Scientist: The target is a carrier domain-containing protein from Bacteroidota: MKNQIIEQIRENLLEIIPELEGKIISNDEKLSDIGANSIDRAELIALTLEQLEKEIPRIELAGAQTINELAELIAEK

The starting antibody Fv is: VH: EVQLQQSGAELVRPGASVKLSCTASGFRFAFAVMHWVKQRPEQGLEWIGRINPNFDIKRYAPKFQDKATITADTSSNTAYLQLSSLTSEDTAVYYCTREVYKRFPYLYYWGQGTTLTVSS VL: DIQMTQTTSSLSASLGDRVTISCRASQDISNKLNWYQQKPDGTVKLLIYYASNLASGVPSRFSGSGSGTDYSLTISNLEQEDIATYFCQQDYDYPYTFGGGTKLEIK

Structure prediction before any mutation:
């Protein structure tokens, strides 16, 4: 589950920020350092939750700064 | 270029099963949500269900839960719609469509449709 | 299920006219309303999403409006290529549901 969520988040990030195509992105790199602004992060979360058909309040995900952290919180529900 | 290519027309007998296909190109199929829609001339358009291939998460409209099975094969970039226990009510055109997200989800890319005729 | 009603099933208009097609939901759907065009050959195309957003590649003569339960698609300056059937669809709640369609013909 967590690994599939990581893969989905990585794909969604490329959809939201096409400029990342071809770049090496670490799962432990901060999303802000990757180039995701606050709007990009909100869209990333919304899209990923919609695809998983999960209803998690955004405030419960607010502490996630990396792909790994976001995936872990989403996997825990 | 995004393309959804659907399988050809089917003529089948009542009581049989059929499996319709939708082959995708131009996007990363495994991570996209795919939907199926039924159209009959007098009933209009009916949403059948959706699948997220990466998670194998499926959702069906209640009226199709015992009629339709949606699957996906990520190795061939193909979504499938299987219809069982066919009756004349299943005679229709079936569309696959890909969800796109930009602030909101919407069904932007459509296949050409597959005509299914159930004839006794 | 949320019922979507297009009370006008067929509509005739002249080239250059402004045409409005109505759609009513059986409950408030919070602008989660999409409009589709289906050409006579069966080709389906998204026109409008989230009540008023124009989809990519769609001419600006198409517009959507409304809120709550009442929504409209407007086609300004009607062209021959606009001969089609127009469907509304809600994505507020599962199952997604469509209106019965409005067939547009040119006089």
């Amino acid at each position: 589950m967590k690994n599939q969520i990581i893969e989905q988040i990585r794909e969604n990030l490329l959809e939201i920020i096409p400029e990342l195509e071809g770049k090496i992105i670490s799962n432990d790199e901060k999303l802000s350092d990757i180039g995701a602004n606050s709007i990009d992060r909100a869209e990333l979360i919304a899209l990923t939750l919609e695809q998983l058909e999960k209803e998690i309040p955004r405030i419960e995900l607010a502490g996630a700064q990396t792909i790994n952290e976001l995936a872990e919180l989403i996997a825990e529900k | 270029e995004v393309q959804l290519q659907q399988s050809g027309a089917e003529l089948v007998r009542p009581g049989a099963s059929v499996k319709l296909s939708c082959t995708a190109s131009g996007f990363r199929f495994a991570f996209a949500v795919m939907h199926w829609v039924k159209q009959r001339p007098e009933q209009g358009l009916e949403w059948i269900g959706r699948i997220n291939p990466n998670f194998d998460i499926k959702r069906y409209a209640p009226k199709f839960q015992d009629k339709a099975t949606i699957t996906a094969d990520t190795s061939s970039n193909t979504a499938y719609l299987q219809l069982s226990s066919l009756t004349s009510e299943d005679t229709a055109v079936y569309y696959c469509t890909r969800e796109v997200y930009k602030r909101f989800p919407y069904l932007y890319y459509w296949g050409q449709g597959t005509t299914l005729t159930v004839s006794s | 299920d949320i019922q979507m009603t297009q009370t006008t099933s067929s509509l005739s208009a002249s080239l250059g006219d402004r045409v409005t097609i109505s759609c009513r939901a059986s409950q408030d759907i919070s602008n989660k309303l999409n409009w589709y065009q289906q050409k006579p050959d069966g080709t389906v195309k998204l026109l409008i999403y989230y009540a008023s957003n124009l989809a990519s590649g769609v001419p600006s003569r198409f517009s959507g409006s409304g809120s709550g339960t009442d929504y409209s698609l407007t086609i300004s300056n009607l062209e021959q290529e606009d001969i089609a059937t127009y469907f509304c669809q809600q994505d507020y709640d599962y199952p997604y549901t469509f209106g019965g369609g409005t067939k547009l013909e040119i006089k």

Where do they meet?

Colleague: On a largely helical, glutamate-rich surface including target Q4 to E11 and E43 to E53. Numbering is sequential along each chain; binder residues are marked heavy or light, and the rest are the target's. All structures and outcomes here are computed, not measured.

Scientist: First comes heavy R28P/F55Y/Y101L. Heavy R28 forms salt bridges with E11 and E21, heavy F55 rests against M1, Q4, I5, Q8 and L52, and heavy Y101 against L47. Which way does predicted affinity shift?

Colleague: Sharply downward, with no reliable placement on the target. Lost charge pairing and disturbed packing could both contribute.

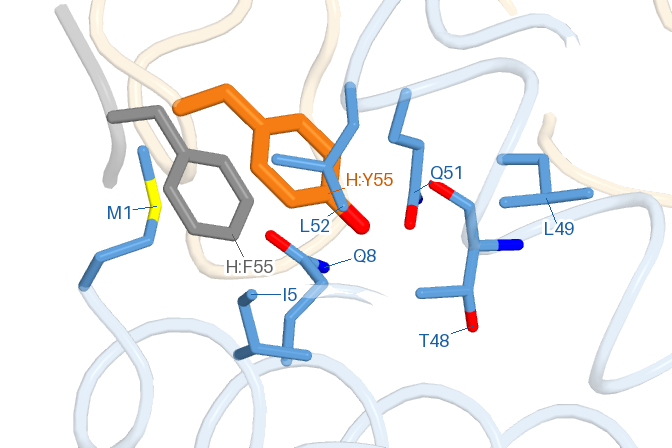
Heavy F55Y, overlaid on the earlier pose, near target I5, Q8 and L52, with the old side chain gray, the new orange and the target blue. These views use one predicted model apiece and draw its polar contacts as dashes; the discussion ignores those that don't recur across predictions.

Scientist: Heavy F55Y/R59Q revisits that phenylalanine and replaces an arginine paired with E53. A stronger or weaker candidate?

Colleague: Much weaker, it seems, again without a dependable pose. Glutamine cannot form the salt bridge, and tyrosine's hydroxyl may suit the greasy patch poorly.

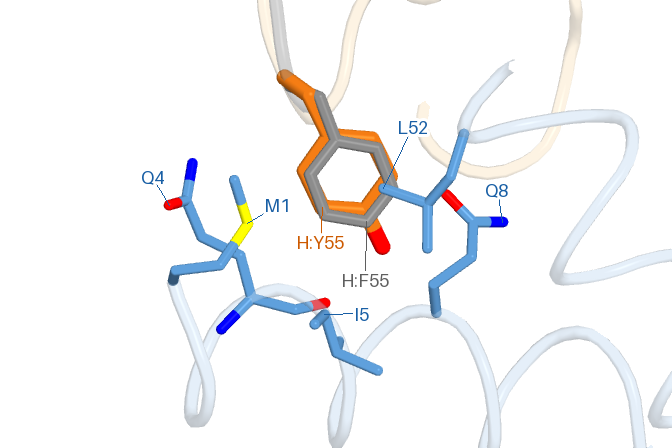
Heavy F55Y, overlaid on the earlier pose, near target M1, I5 and L52.

Scientist: In heavy F31N/V33N, the phenylalanine lies across E7, Q8 and E11, while the valine grazes Q51. Pick the word for predicted binding: stronger or weaker?

Colleague: Weaker, by far, and the docking is uncertain. Small polar asparagines probably cannot replace the ring's broad contact with the helix.

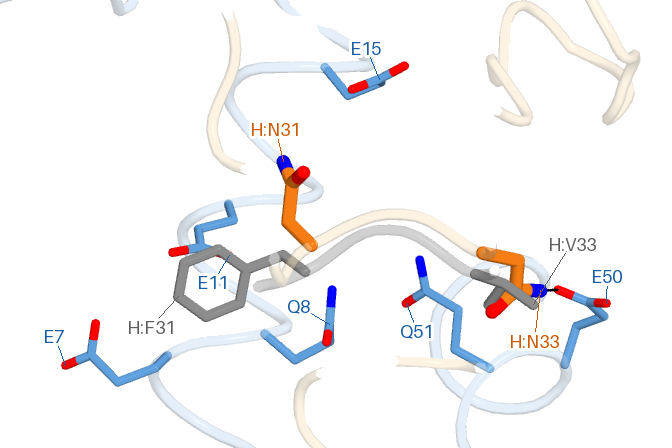
Heavy F31N/V33N near target Q8, E11 and Q51.

Scientist: Next is heavy R50N/N52H. The arginine pairs with E50 and E53 and hydrogen-bonds to E50's backbone; the asparagine bonds to Q51's backbone. Would it bind better or worse than the incumbent?

Colleague: Worse, by prediction. Heavy N50 loses contact and heavy H52 merely leans on Q51. Heavy R59 takes over the bonds to E50, but one arginine apparently cannot do the work of two.

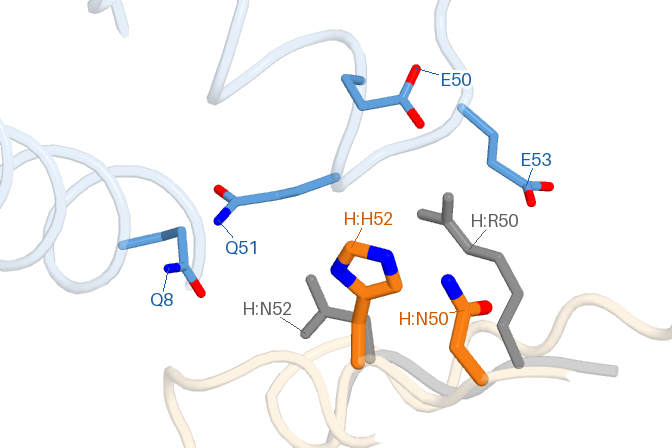
Heavy R50N/N52H near target E50, Q51 and E53.

Scientist: Heavy R28K/A30R swaps the arginine at E11 and E21 and an alanine with no steady contact. Is affinity expected to increase?

Colleague: Yes, an increase is expected, and this becomes the incumbent. Heavy K28 keeps the E11 bridge but not E21, heavy R30 pairs with E7, and heavy Y101 gains A46. Engaging another glutamate on this helix plausibly helps.

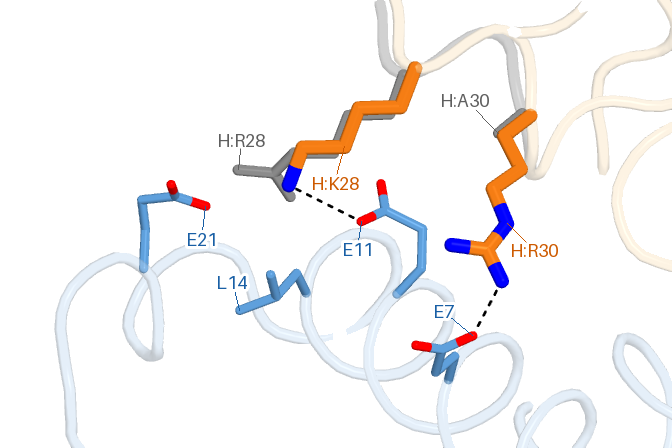
Heavy R28K/A30R near target E7, E11 and E21.

Scientist: Now heavy F55L/Y106S. The phenylalanine covers Q4, I5, Q8 and L52; the tyrosine makes no lasting contact. Where does affinity go?

Colleague: It likely drops. Heavy L55 trades I5 for Q51, heavy Y101 loses E43 and A46, and heavy R103 loses its backbone bond to E43. Perhaps heavy Y106 supports that loop, CDR-H3, from behind.

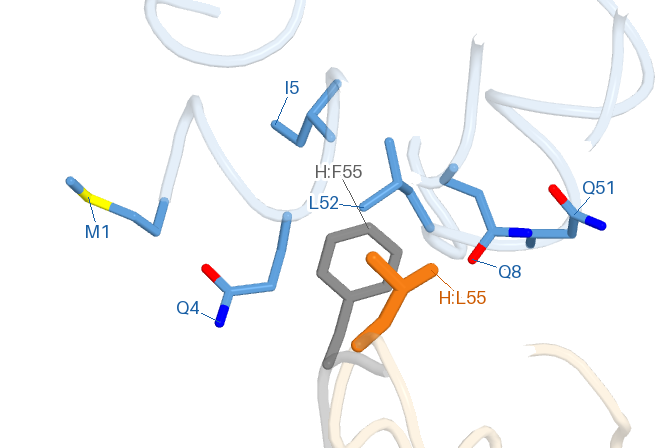
Heavy F55L near target Q4, Q8, Q51 and L52.

Scientist: Consider heavy R98H/Y101M with light Y94F. Heavy R98 brushes E15, heavy Y101 spans E43, A46, L47 and E50, and light Y94 skims E50 and E53. Stronger candidate or weaker?

Colleague: Weaker, it seems. The methionine reaches only Q51, the other two lose contact, and heavy R50 lets go of E50. Losing the broad ring may loosen this side of the interface.

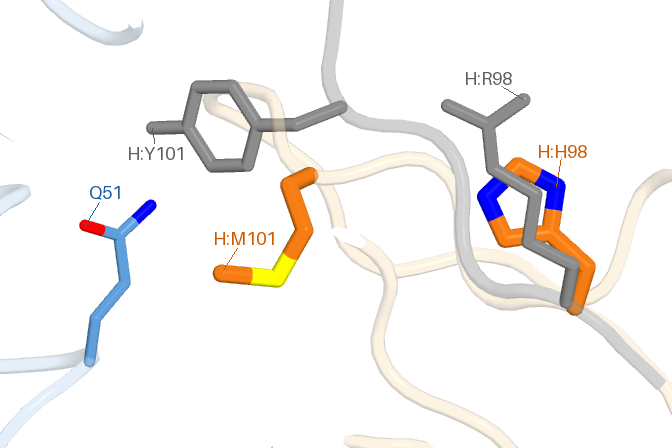
Heavy R98H/Y101M near target Q51, with the old binder overlaid on the new pose.

Scientist: Heavy I57P with light Y94E changes an isoleucine nestled against L52 and E53, plus that same light-chain tyrosine. Stronger or weaker?

Colleague: Far weaker in the prediction, with no trustworthy pose. Proline may distort CDR-H2, and glutamate would probably repel E50 and E53.

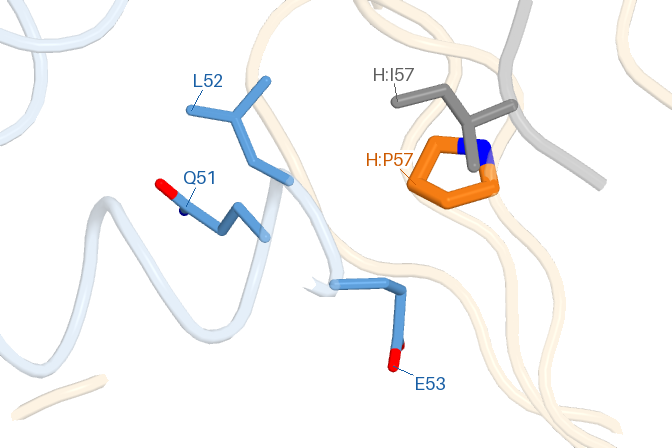
Heavy I57P near target L52 and E53.

Scientist: Heavy F31L/R50V/Y101H alters the ring on Q8 and E11, the arginine at E50 and E53, and the ring over L47. Better or worse than the incumbent?

Colleague: Predicted far worse, with no convincing complex. Two rings shrink and a charge disappears, so the blame cannot be divided.

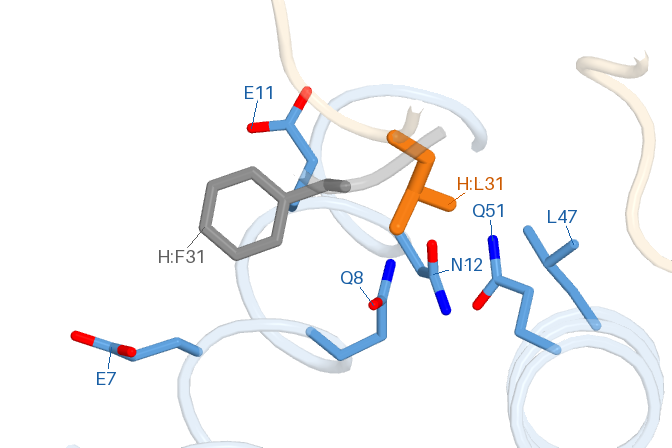
Heavy F31L, overlaid on the earlier pose, near target E7, Q8 and E11.

Scientist: Heavy R30K/R50H/N52Q replaces the partners of E7, of E50 and E53, and of Q51's backbone, respectively. Should we expect an increase?

Colleague: No, a decrease is expected. Heavy K30 preserves its salt bridge, but heavy H50 only hydrogen-bonds to E53 and heavy Q52 just rests on Q51. Shorter, mostly neutral histidine looks a poor stand-in for arginine.

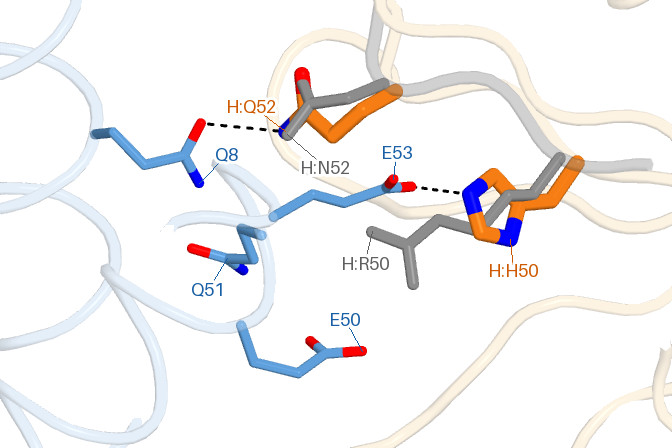
Heavy R50H/N52Q near target E50, Q51 and E53.

Scientist: Heavy A32S/F55L changes an alanine without steady contact and the phenylalanine on Q4, I5, Q8 and L52. Which direction?

Colleague: Upward; affinity likely rises, and this is the new incumbent. Heavy L55 sits on M1, Q4 and L52, heavy N52 gains a hydrogen bond to Q8, and heavy S32 stays off the target. Leucine evidently can fit, which casts suspicion on heavy Y106S earlier, though neither design isolates it.

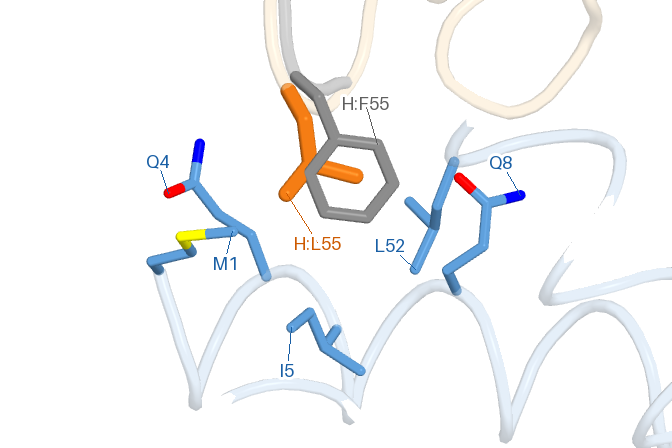
Heavy F55L near target M1, Q4 and L52.

Scientist: In heavy K102G with light Y96F, the old residues only graze E43 and E50, respectively. How does this candidate compare?

Colleague: It seems much weaker. The glycine skims L47 and Q51, and the phenylalanine loses contact. Heavy R30 drops its E7 bridge and heavy F31 its backbone bond to Q8. The slight original contacts don't explain so large a loss; altered loop shape might.

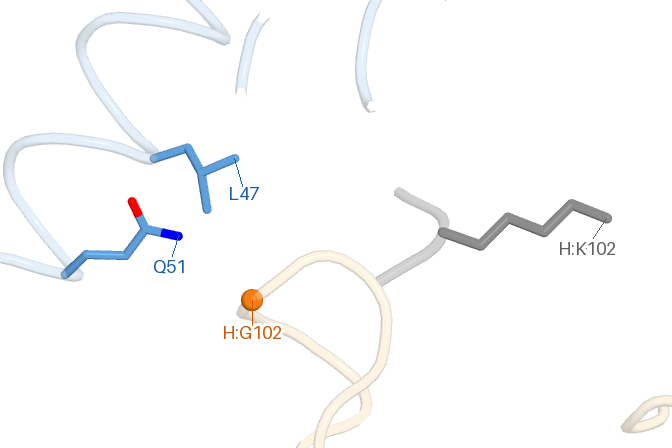
Heavy K102G near target L47 and Q51, with the old binder overlaid on the new pose.

Scientist: Heavy I57F/Y101R replaces the isoleucine on L52 and E53 and the tyrosine spanning E43 to E50. Stronger or weaker binding?

Colleague: Much weaker, as modelled, with no credible pose. Phenylalanine may crowd L52, and arginine, despite the nearby acids, may cover A46 and L47 poorly.

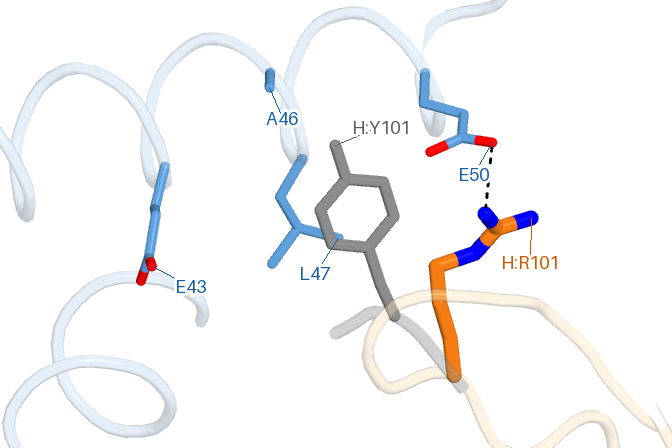
Heavy Y101R near target E43, A46, L47 and E50.

Scientist: Heavy F31E/Y101H changes the rings lying on E7, Q8 and E11 and on E43 to E50. Would it bind better or worse?

Colleague: Far worse than the incumbent, by prediction, and its placement is unresolved. Glutamate would face like charges, while histidine offers less nonpolar surface.

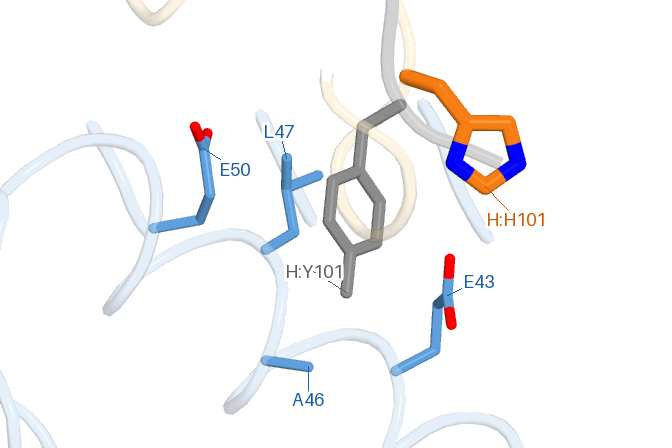
Heavy Y101H, overlaid on the earlier pose, near target A46, L47 and E50.

Scientist: Take heavy N52G/E99Q/R103S. The asparagine bonds to Q8 and Q51, the glutamate sits near E50, and the arginine's backbone bonds to E43. Is an increase expected?

Colleague: Yes, and it becomes the incumbent. Heavy Q99 hydrogen-bonds to E50, heavy S103 keeps the backbone bond, and light Y94 now bonds to E53. Heavy G52 loses contact, but relieving charge repulsion may outweigh that.

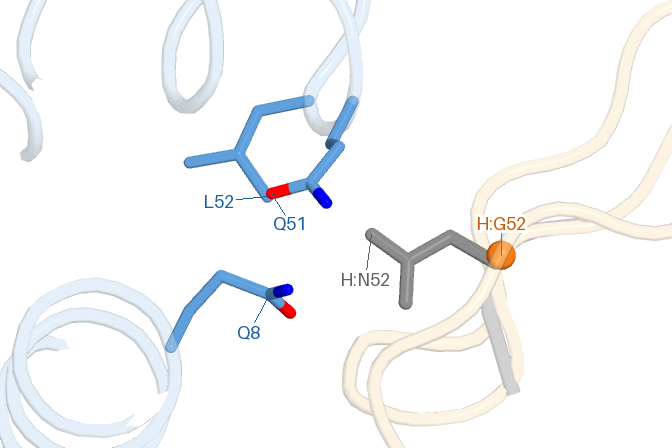
Heavy N52G near target Q8, Q51 and L52.

Scientist: Heavy F31G/R59W replaces the ring on E7, Q8 and E11 and an arginine paired with E53. Which way does affinity move?

Colleague: It likely falls steeply, and no pose is reliable. Glycine leaves nothing to pack, and tryptophan cannot supply the charge.

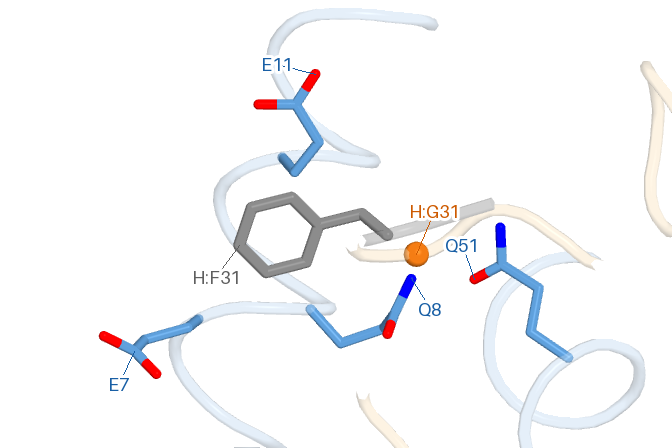
Heavy F31G, overlaid on the earlier pose, near target E7, Q8 and E11.

Scientist: Which design is best overall?

Colleague: The one carrying heavy R28K/A30R/A32S/N52G/F55L/E99Q/R103S, predicted to bind far better than the start, with a confidently modelled interface: VH: EVQLQQSGAELVRPGASVKLSCTASGFKFRFSVMHWVKQRPEQGLEWIGRIGPNLDIKRYAPKFQDKATITADTSSNTAYLQLSSLTSEDTAVYYCTRQVYKSFPYLYYWGQGTTLTVSS VL: DIQMTQTTSSLSASLGDRVTISCRASQDISNKLNWYQQKPDGTVKLLIYYASNLASGVPSRFSGSGSGTDYSLTISNLEQEDIATYFCQQDYDYPYTFGGGTKLEIK

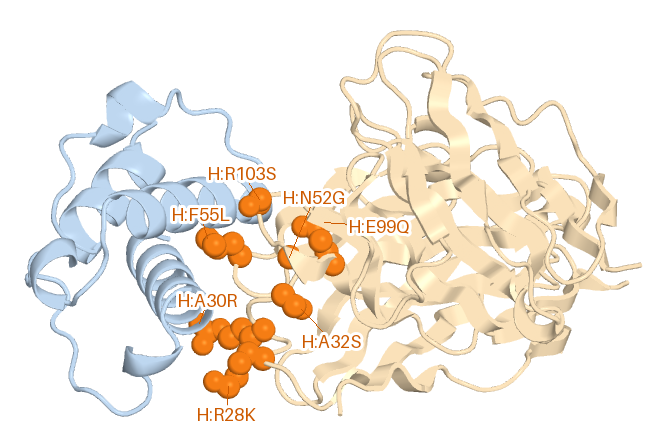
The final complex, target pale blue and binder pale orange, with changed side chains as orange spheres.

Scientist: So what does this target want?

Colleague: The predictions favor positive charges facing its glutamates: heavy K28 at E11, heavy R30 at E7, heavy R50 at E50 and E53, and heavy R59 at E53. They favor aromatic rings at heavy 31 and 101 against the helices, and aliphatic side chains at heavy 55 and 57 around L52. Neutral hydrogen bonding comes from heavy N54 at Q4 and Q8, heavy Q99 at E50 and light Y94 at E53.

Substitutions always came in groups, so individual credit is inferred. Still, the predictions argue against acids facing the glutamates, losing those rings or arginines, and assuming that loop residues with little target contact are free to change.